# Fitting a helical minibinder to AcrR

How can a small protein grip a surface where charged and oily side chains lie side by side? This site on AcrR, a DNA-binding transcriptional repressor from Actinomycetes, mixes arginines and glutamates with aromatic rings and aliphatic patches. A binder must cover nonpolar surface while leaving charged groups with either water or a polar partner.

The target sequence is: MGRWEPGARERLARAALDLYVERGFDETSVGDIAARAGVTERTFFRHFADKREVLFQGSAVLQQRVVDAIAAADHRLTPLQIMITVMRETQDYFPDHDFVAARQAAIDRNTSLRERELLKLATMRAAAADALRARGVDDLSADLAADAGVSLFHQGFQRWVAGAAPDLVSGIDDAASALRGLTA

The starting binder, 92 residues long, is: SAEFERLWYIHQIRFLIDLYERLFGAGQPDATPASERALAEARRRGERFIEELERAPPEEFERIGQRFDGLLDDLQDALGVSDDEFARRAQQ

The two are predicted to dock like this:
Amino acid sequence: MGRWEPGARERLARAALDLYVERGFDETSVGDIAARAGVTERTFFRHFADKREVLFQGSAVLQQRVVDAIAAADHRLTPLQIMITVMRETQDYFPDHDFVAARQAAIDRNTSLRERELLKLATMRAAAADALRARGVDDLSADLAADAGVSLFHQGFQRWVAGAAPDLVSGIDDAASALRGLTA
Amino acid sequence: SAEFERLWYIHQIRFLIDLYERLFGAGQPDATPASERALAEARRRGERFIEELERAPPEEFERIGQRFDGLLDDLQDALGVSDDEFARRAQQ
Repeated sequence: MGRWEPGARERLARAALDLYVERGFDETSVGDIAARAGVTERTFFRHFADKREVLFQGSAVLQQRVVDAIAAADHRLTPLQIMITVMRETQDYFPDHDFVAARQAAIDRNTSLRERELLKLATMRAAAADALRARGVDDLSADLAADAGVSLFHQGFQRWVAGAAPDLVSGIDDAASALRGLTA
Repeated sequence: SAEFERLWYIHQIRFLIDLYERLFGAGQPDATPASERALAEARRRGERFIEELERAPPEEFERIGQRFDGLLDDLQDALGVSDDEFARRAQQ
């Protein structure tokens, strides 16, 4: 029963999600989640800092990937083009639609989880803006491109979750097209 | 994807080494020179696992992770910390 057992992370995430639906987020303990997943509390804490983070697994890795992709982007792209390209590349980091939709429903029903989601997005915006500035983009352009790019991602994600787009990339492209229409 | 999994394993190694240093390191009233040496050794070994992951094909990731798990067991033994004490501190 190793801490790197295949599927332990996924079992913990599924167990937490099921319990949040069954009992509510506030009424679910780490011990409950660990027991449902068939692991110890030590194993839980070797994967996540707390029970909120179970639903935000991989966010730090995703942020680092976005920052690295901004740094490596083609110098010919505008800052907004960089952000759209980079956000489209995040598609591969998300699990299947059913899991993502269930996760979003649990987040939407709980104020603490909604606040955590908003904080994760704000942190992503700041990191992306910093990465753009490190490439020599001026402050206002870096802030605006990061804000717009994360907003296009978030809108694309919500469209994918809702079934309005077949995948995240299509959702982001829909949002980018809508943004272009607003400037007509 | 394999790139996401590689980054995830690297992140987990960094997260865990940082966690043990926070819970049992120099900032804690019960830290000793021996515990600090054990944590420093774990950091050095963890860095070598990260270097290995950077070069490894995806089919090796699970085996490398299992070996890192053994490093954490060695660290916990060297610190003299039970699973219950680890969990209690981690919940703080």

All structures and outcomes here are computed from models of the interface, not measured. Each variant is built on and compared with the template, meaning the best design so far.

## 1. His11Tyr/Asp83Ala

What does His11Tyr/Asp83Ala do, enlarging a ring in the binder's helix 1 and removing an acid from helix 4? It is predicted to impair binding severely. In the template, His11 rests against target Val61, and Asp83 forms a salt bridge with target Arg42. The variant cannot be placed reliably on the target, so its contacts are unknown, and neither mutation can be blamed alone.

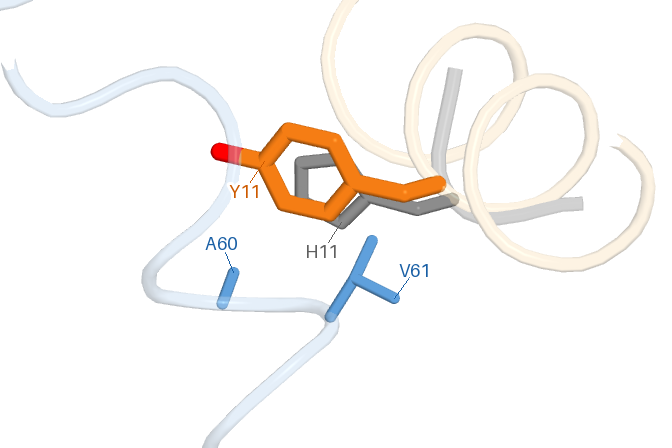
His11Tyr near target Ala60 and Val61, with the old side chain gray, the new one orange and target residues blue. Each close-up shows one of several predicted models, with close polar atoms joined by dashes; the discussion ignores those that don't recur across predictions.

## 2. Phe68Val

Can helix 3 trade a ring for a small branched side chain with Phe68Val? Predicted binding is about the same, so the template stays. Valine touches target Trp4 as phenylalanine does, which suggests that a ring is optional here. Binder Asp69 loses its hydrogen bond to the backbone of target Arg3.

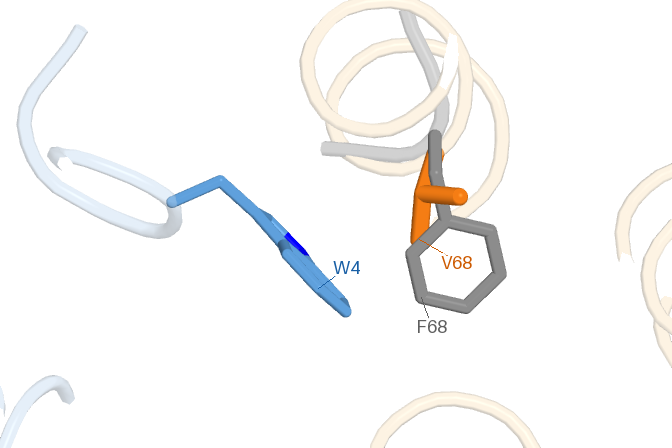
Phe68Val beside target Trp4.

## 3. Gln91Arg

What follows when Gln91Arg adds a positive charge to helix 4? The variant is expected to be a stronger binder and becomes the template. Arginine keeps glutamine's contact with target Phe45 and adds a salt bridge to target Glu41. Elsewhere, binder Glu62 leaves target Pro6, and binder Asp69 loses its bond to the target's Arg3 backbone, so the new bridge need not be the cause.

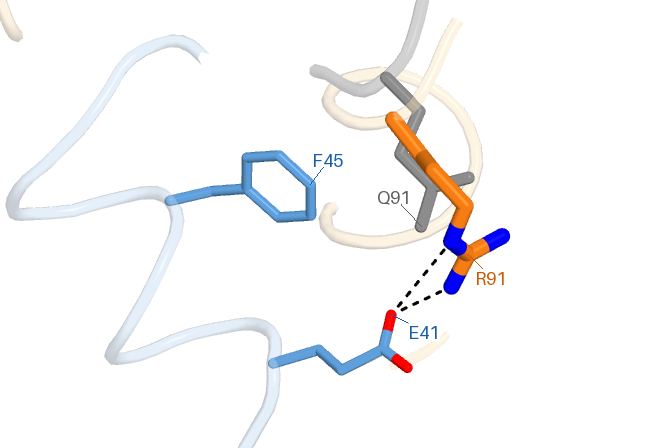
Gln91Arg with target Glu41 and Phe45.

## 4. Gln66Phe

Does Gln66Phe, an added ring on helix 3, make a difference? The calculation sees essentially none. Glutamine only grazes target Trp4, and phenylalanine merely brushes target Met1 and Trp4. The position seems too peripheral to bury a ring.

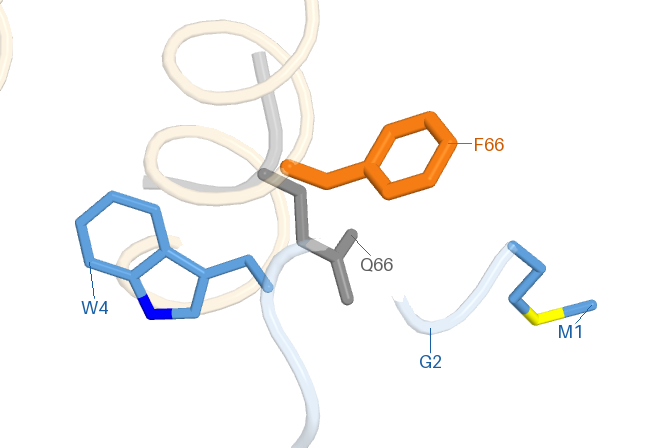
Gln66Phe near target Met1, Gly2 and Trp4.

## 5. Tyr20Glu

How does Tyr20Glu fare, placing an acid on helix 1 near the target's arginines? The predicted effect is strongly negative. Tyrosine hydrogen-bonds to target Arg46, whereas glutamate pairs with target Arg42, and binder Gln76 switches its hydrogen bond the same way. A new salt bridge apparently cannot make up for the disturbed arrangement around Arg46.

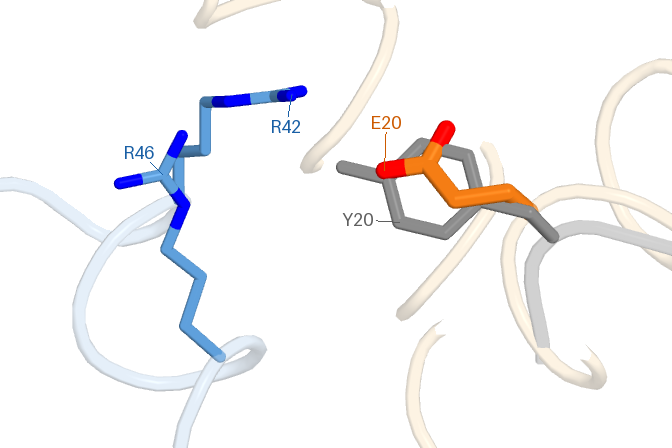
Tyr20Glu with target Arg42 and Arg46.

## 6. Trp8Met

What happens when Trp8Met replaces a bulky ring in helix 1 with a flexible chain? It is expected to enhance affinity greatly and is carried forward. Tryptophan lies against target Arg9 and Val61, while methionine settles against target Gly58 and Val61. Glycine leaves the backbone exposed, and a pliable nonpolar chain may follow that surface better than a rigid indole.

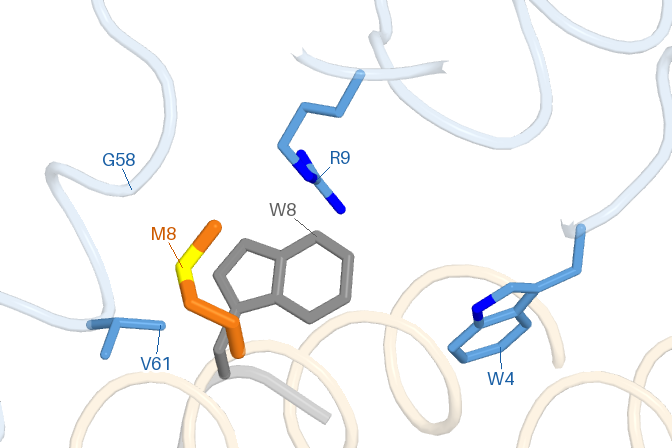
Trp8Met among target Trp4, Arg9, Gly58 and Val61.

## 7. Asp73Pro

How does helix 3 respond to Asp73Pro? The calculation heavily disfavors it. Aspartate bridges to target Arg42 and Arg46, while proline makes no lasting contact and, lacking an amide hydrogen, may distort the helix. Binder Phe15 gains contact with target Arg46 and His47, but binder Tyr20 loses its bond to Arg46, and binder Ala87 parts from target Glu41.

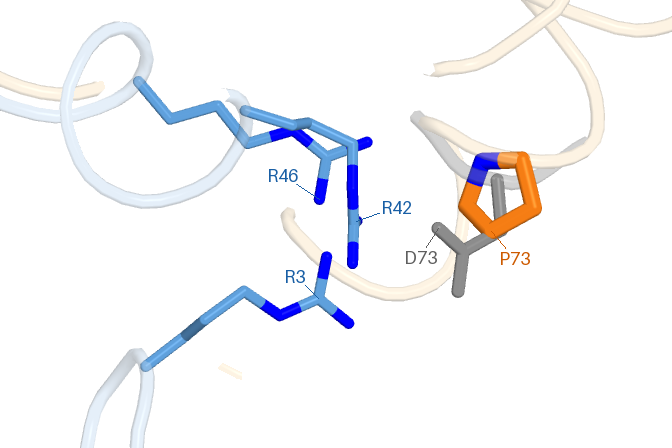
Asp73Pro with target Arg3, Arg42 and Arg46.

## 8. Leu16Ala/Ala87Val

What comes of Leu16Ala/Ala87Val, which trims helix 1 and adds bulk to helix 4? The pair is predicted to improve binding, and both mutations join the template. Ala16 only skims target Arg46, where leucine makes full contact. Val87 extends alanine's contact with target Glu41 to Arg42 and Phase45's ring, plausibly filling spare room, though neither mutation is tested alone. Binder Met8 also reaches target Gln57, and binder Gln12 trades a bond to the Arg46 backbone for contact with target Arg9.

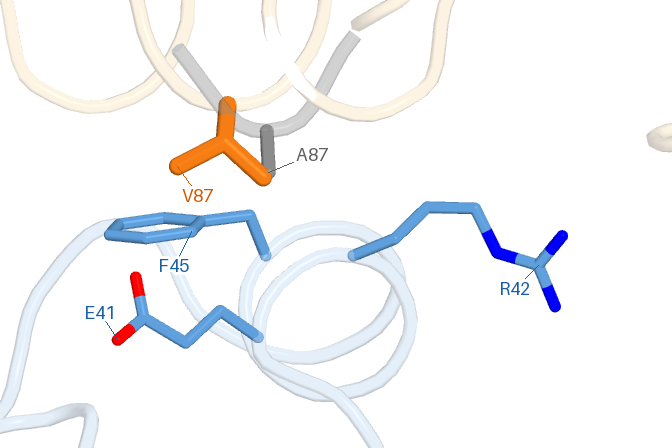
Ala87Val with target Glu41, Arg42 and Phe45.

## 9. Phe4Trp

Does a larger ring early in helix 1, from Phe4Trp, change anything? Expected affinity holds level, and phenylalanine stays. Tryptophan keeps the contacts with target Val61 and Tyr93 and adds Gly58 and Leu62, while the backbone of binder Leu72 loses a hydrogen bond to target Arg46. Wider contact need not mean a better prediction.

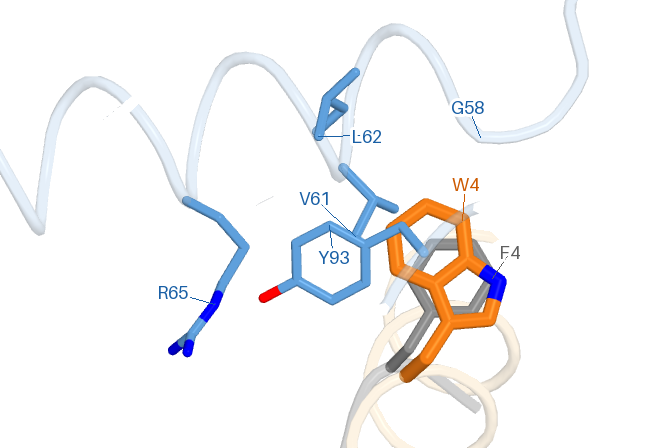
Phe4Trp among target Gly58, Val61, Leu62, Arg65 and Tyr93.

## 10. Gln76Met

What if Gln76Met swaps an amide in helix 3 for a nonpolar chain of similar size? The predicted effect is neutral. Glutamine hydrogen-bonds to target Arg46, whereas methionine hardly reaches it or target Arg42. Binder Leu72 also loses its backbone bond to Arg46, so both bonds appear dispensable.

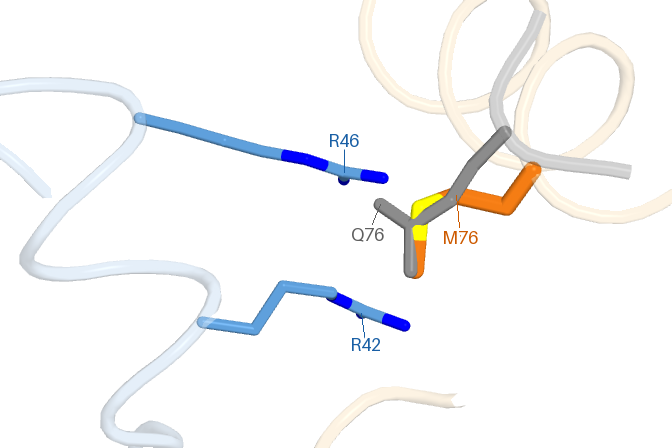
Gln76Met near target Arg42 and Arg46.

## 11. Gln12Asp

How is Gln12Asp, an acid midway along helix 1, received? It is neither favored nor disfavored by the calculation. Glutamine leans on target Arg9 and hydrogen-bonds to target His47, while aspartate forms a salt bridge with Arg9. One polar interaction may simply substitute for the other.

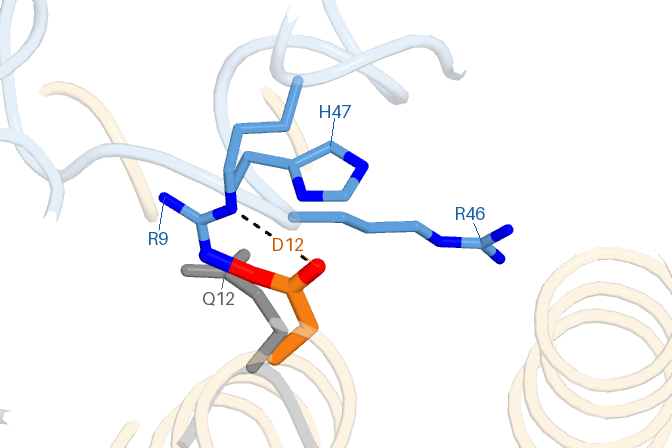
Gln12Asp with target Arg9, Arg46 and His47.

## 12. Arg91Glu

What does reversing a charge on helix 4 with Arg91Glu bring? Predicted binding scarcely moves, and arginine stays. The salt bridge to target Glu41 gives way to a close approach of like charges, while contact with target Phe45 persists. This argues against an essential bridge, and the contacts leave arginine's earlier advantage over glutamine unexplained.

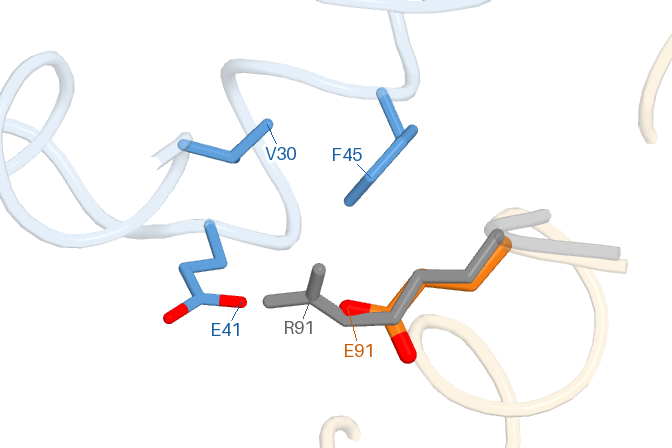
Arg91Glu near target Val30, Glu41 and Phe45.

## 13. Phe86Leu

Does it matter if Phe86Leu takes a ring out of helix 4? The variant is expected to bind about as well as the template. Phenylalanine spans target Arg42, Phe45 and Arg46, but leucine meets only Arg42, and binder Leu72 loses its backbone bond to Arg46. The contacts do not show why this costs so little.

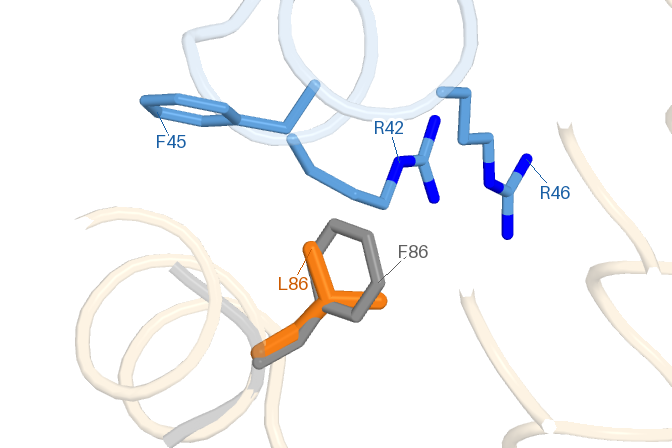
Phe86Leu with target Arg42, Phe45 and Arg46.

## 14. Tyr20Trp/Val87Tyr

What results when Tyr20Trp/Val87Tyr enlarges side chains on helices 1 and 4? The variant is expected to be a much weaker binder. Trp20 finds no stable partner in place of tyrosine's bond to target Arg46, and binder Leu72 and Gln76 lose their bonds to that arginine too. Tyr87 keeps target Glu41 and Arg42, bonding to the latter's backbone, but gives up target Phe45. The losses at Arg46 recall Tyr20Glu, though either mutation could be responsible.

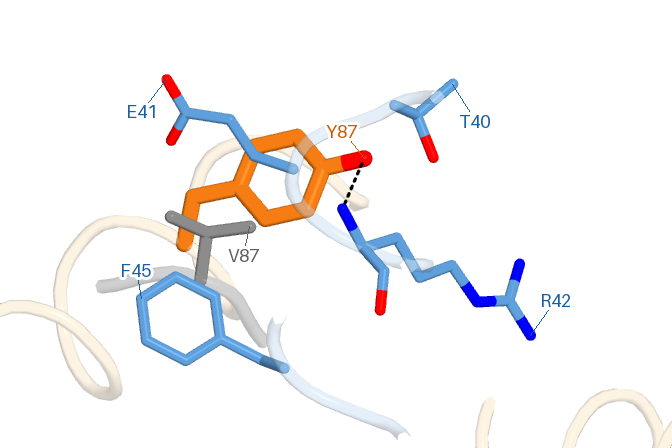
Val87Tyr with target Thr40, Glu41, Arg42 and Phe45.

## 15. Ala40Arg

Does the target respond to Ala40Arg, a new charge on the binder's helix 2? Computed binding is essentially unaltered. Neither alanine nor arginine holds a contact with the target, so the charge probably stays in solvent.

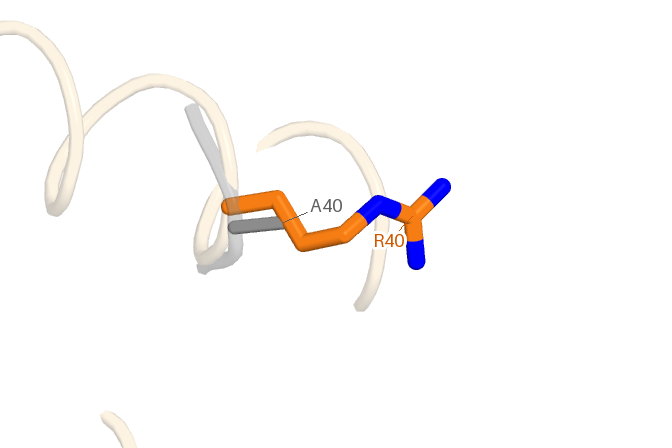
Ala40Arg, with no target residue close enough to be drawn.

## 16. Ser1Asp/Arg91Tyr

What about changing both ends of the binder with Ser1Asp/Arg91Tyr? The calculation rates it level with the template. Ser1 only brushes target Asp92, while Asp1 sits near that like charge, pairs with target Arg65 and touches target Tyr93. Tyr91 replaces the salt bridge to target Glu41 with a hydrogen bond and still meets target Phe45. Gains and losses may cancel, or each may be small.

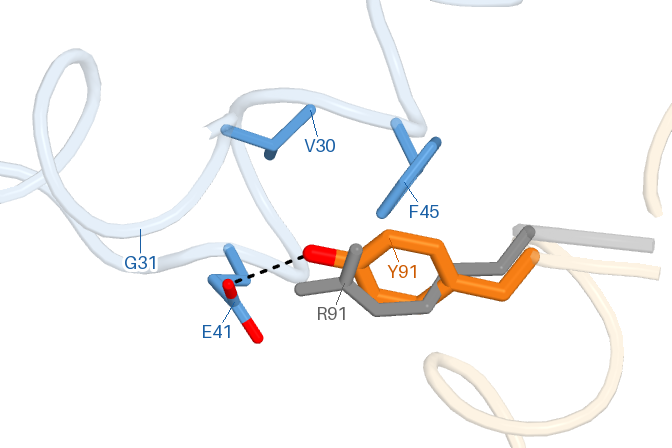
Arg91Tyr near target Val30, Gly31, Glu41 and Phe45.

## 17. Asp30Ser

Is anything different once Asp30Ser removes an acid from a binder loop? No real change in affinity is predicted. Neither side chain engages the target consistently, which suggests that this position lies outside the interface.

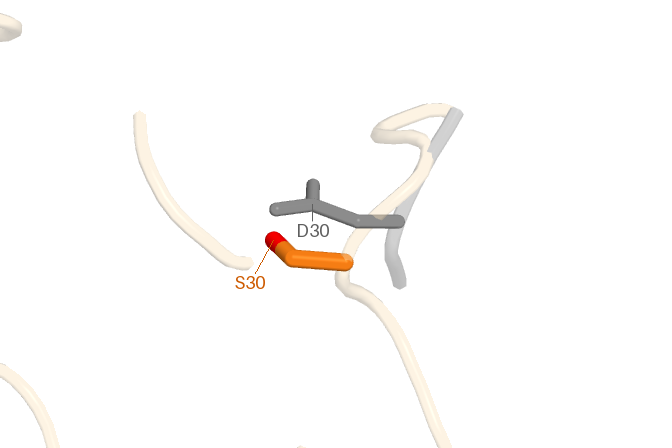
Asp30Ser, with no target residue near enough to appear.

## 18. Gln76Trp

What does a large ring on helix 3 do in Gln76Trp? It is expected to reduce affinity sharply. Tryptophan lies against target Arg42 instead of bonding to target Arg46. Binder Tyr20 also loses its bond to Arg46, and binder Met8 leaves target Gln57. Since methionine is tolerated here, the likelier cause is bulk displacing neighbors rather than loss of the amide.

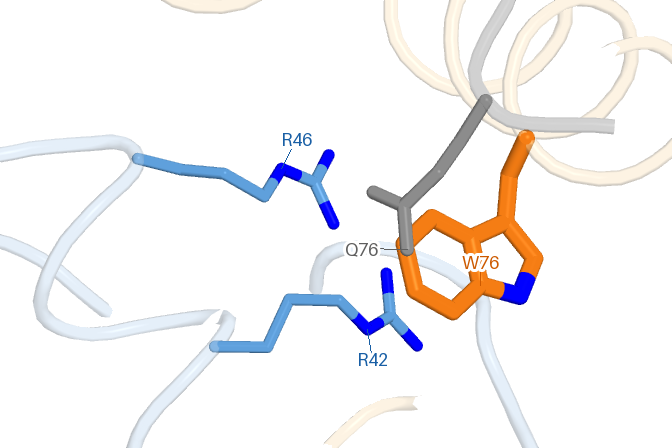
Gln76Trp with target Arg42 and Arg46.

## What this target wants from a binder

The best design carries Trp8Met/Leu16Ala/Ala87Val/Gln91Arg. It is predicted to bind far better than the start, with a confidently modelled interface.

Its sequence is: SAEFERLMYIHQIRFAIDLYERLFGAGQPDATPASERALAEARRRGERFIEELERAPPEEFERIGQRFDGLLDDLQDALGVSDDEFVRRARQ

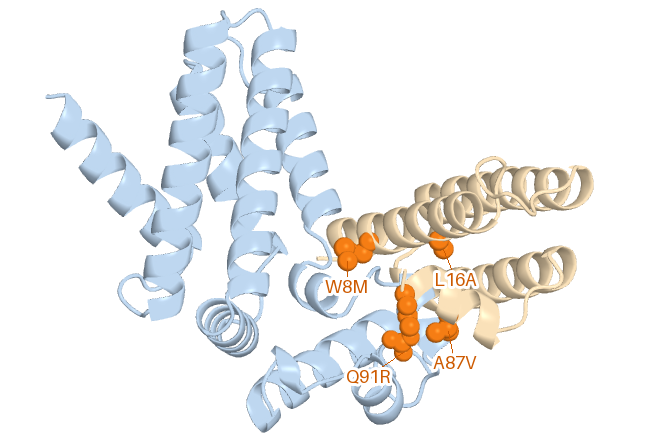
The final complex, with the target pale blue, the binder pale orange and side chains that differ from the start as orange spheres.

On helix 1, the predictions favor covering target Val61 with binder Phe4, Leu7, Met8 and His11, and they much prefer flexible methionine to tryptophan at position 8. On helix 4, they favor a compact valine at 87, as tested alongside alanine at 16, against target Glu41, Arg42 and Phe45. Binder position 91 touches Phe45 in every form tried and accepts either charge.

Around target Arg42 and Arg46, the predictions favor keeping a hydrogen-bonding tyrosine at binder position 20, an aspartate at 73 and, less certainly, another at 83. Every heavily disfavored variant with a reliable pose loses the bond from Tyr20 to Arg46. The calculations thus argue against replacing that tyrosine, putting proline at 73 or a bulky ring at 76, or combining His11Tyr with Asp83Ala.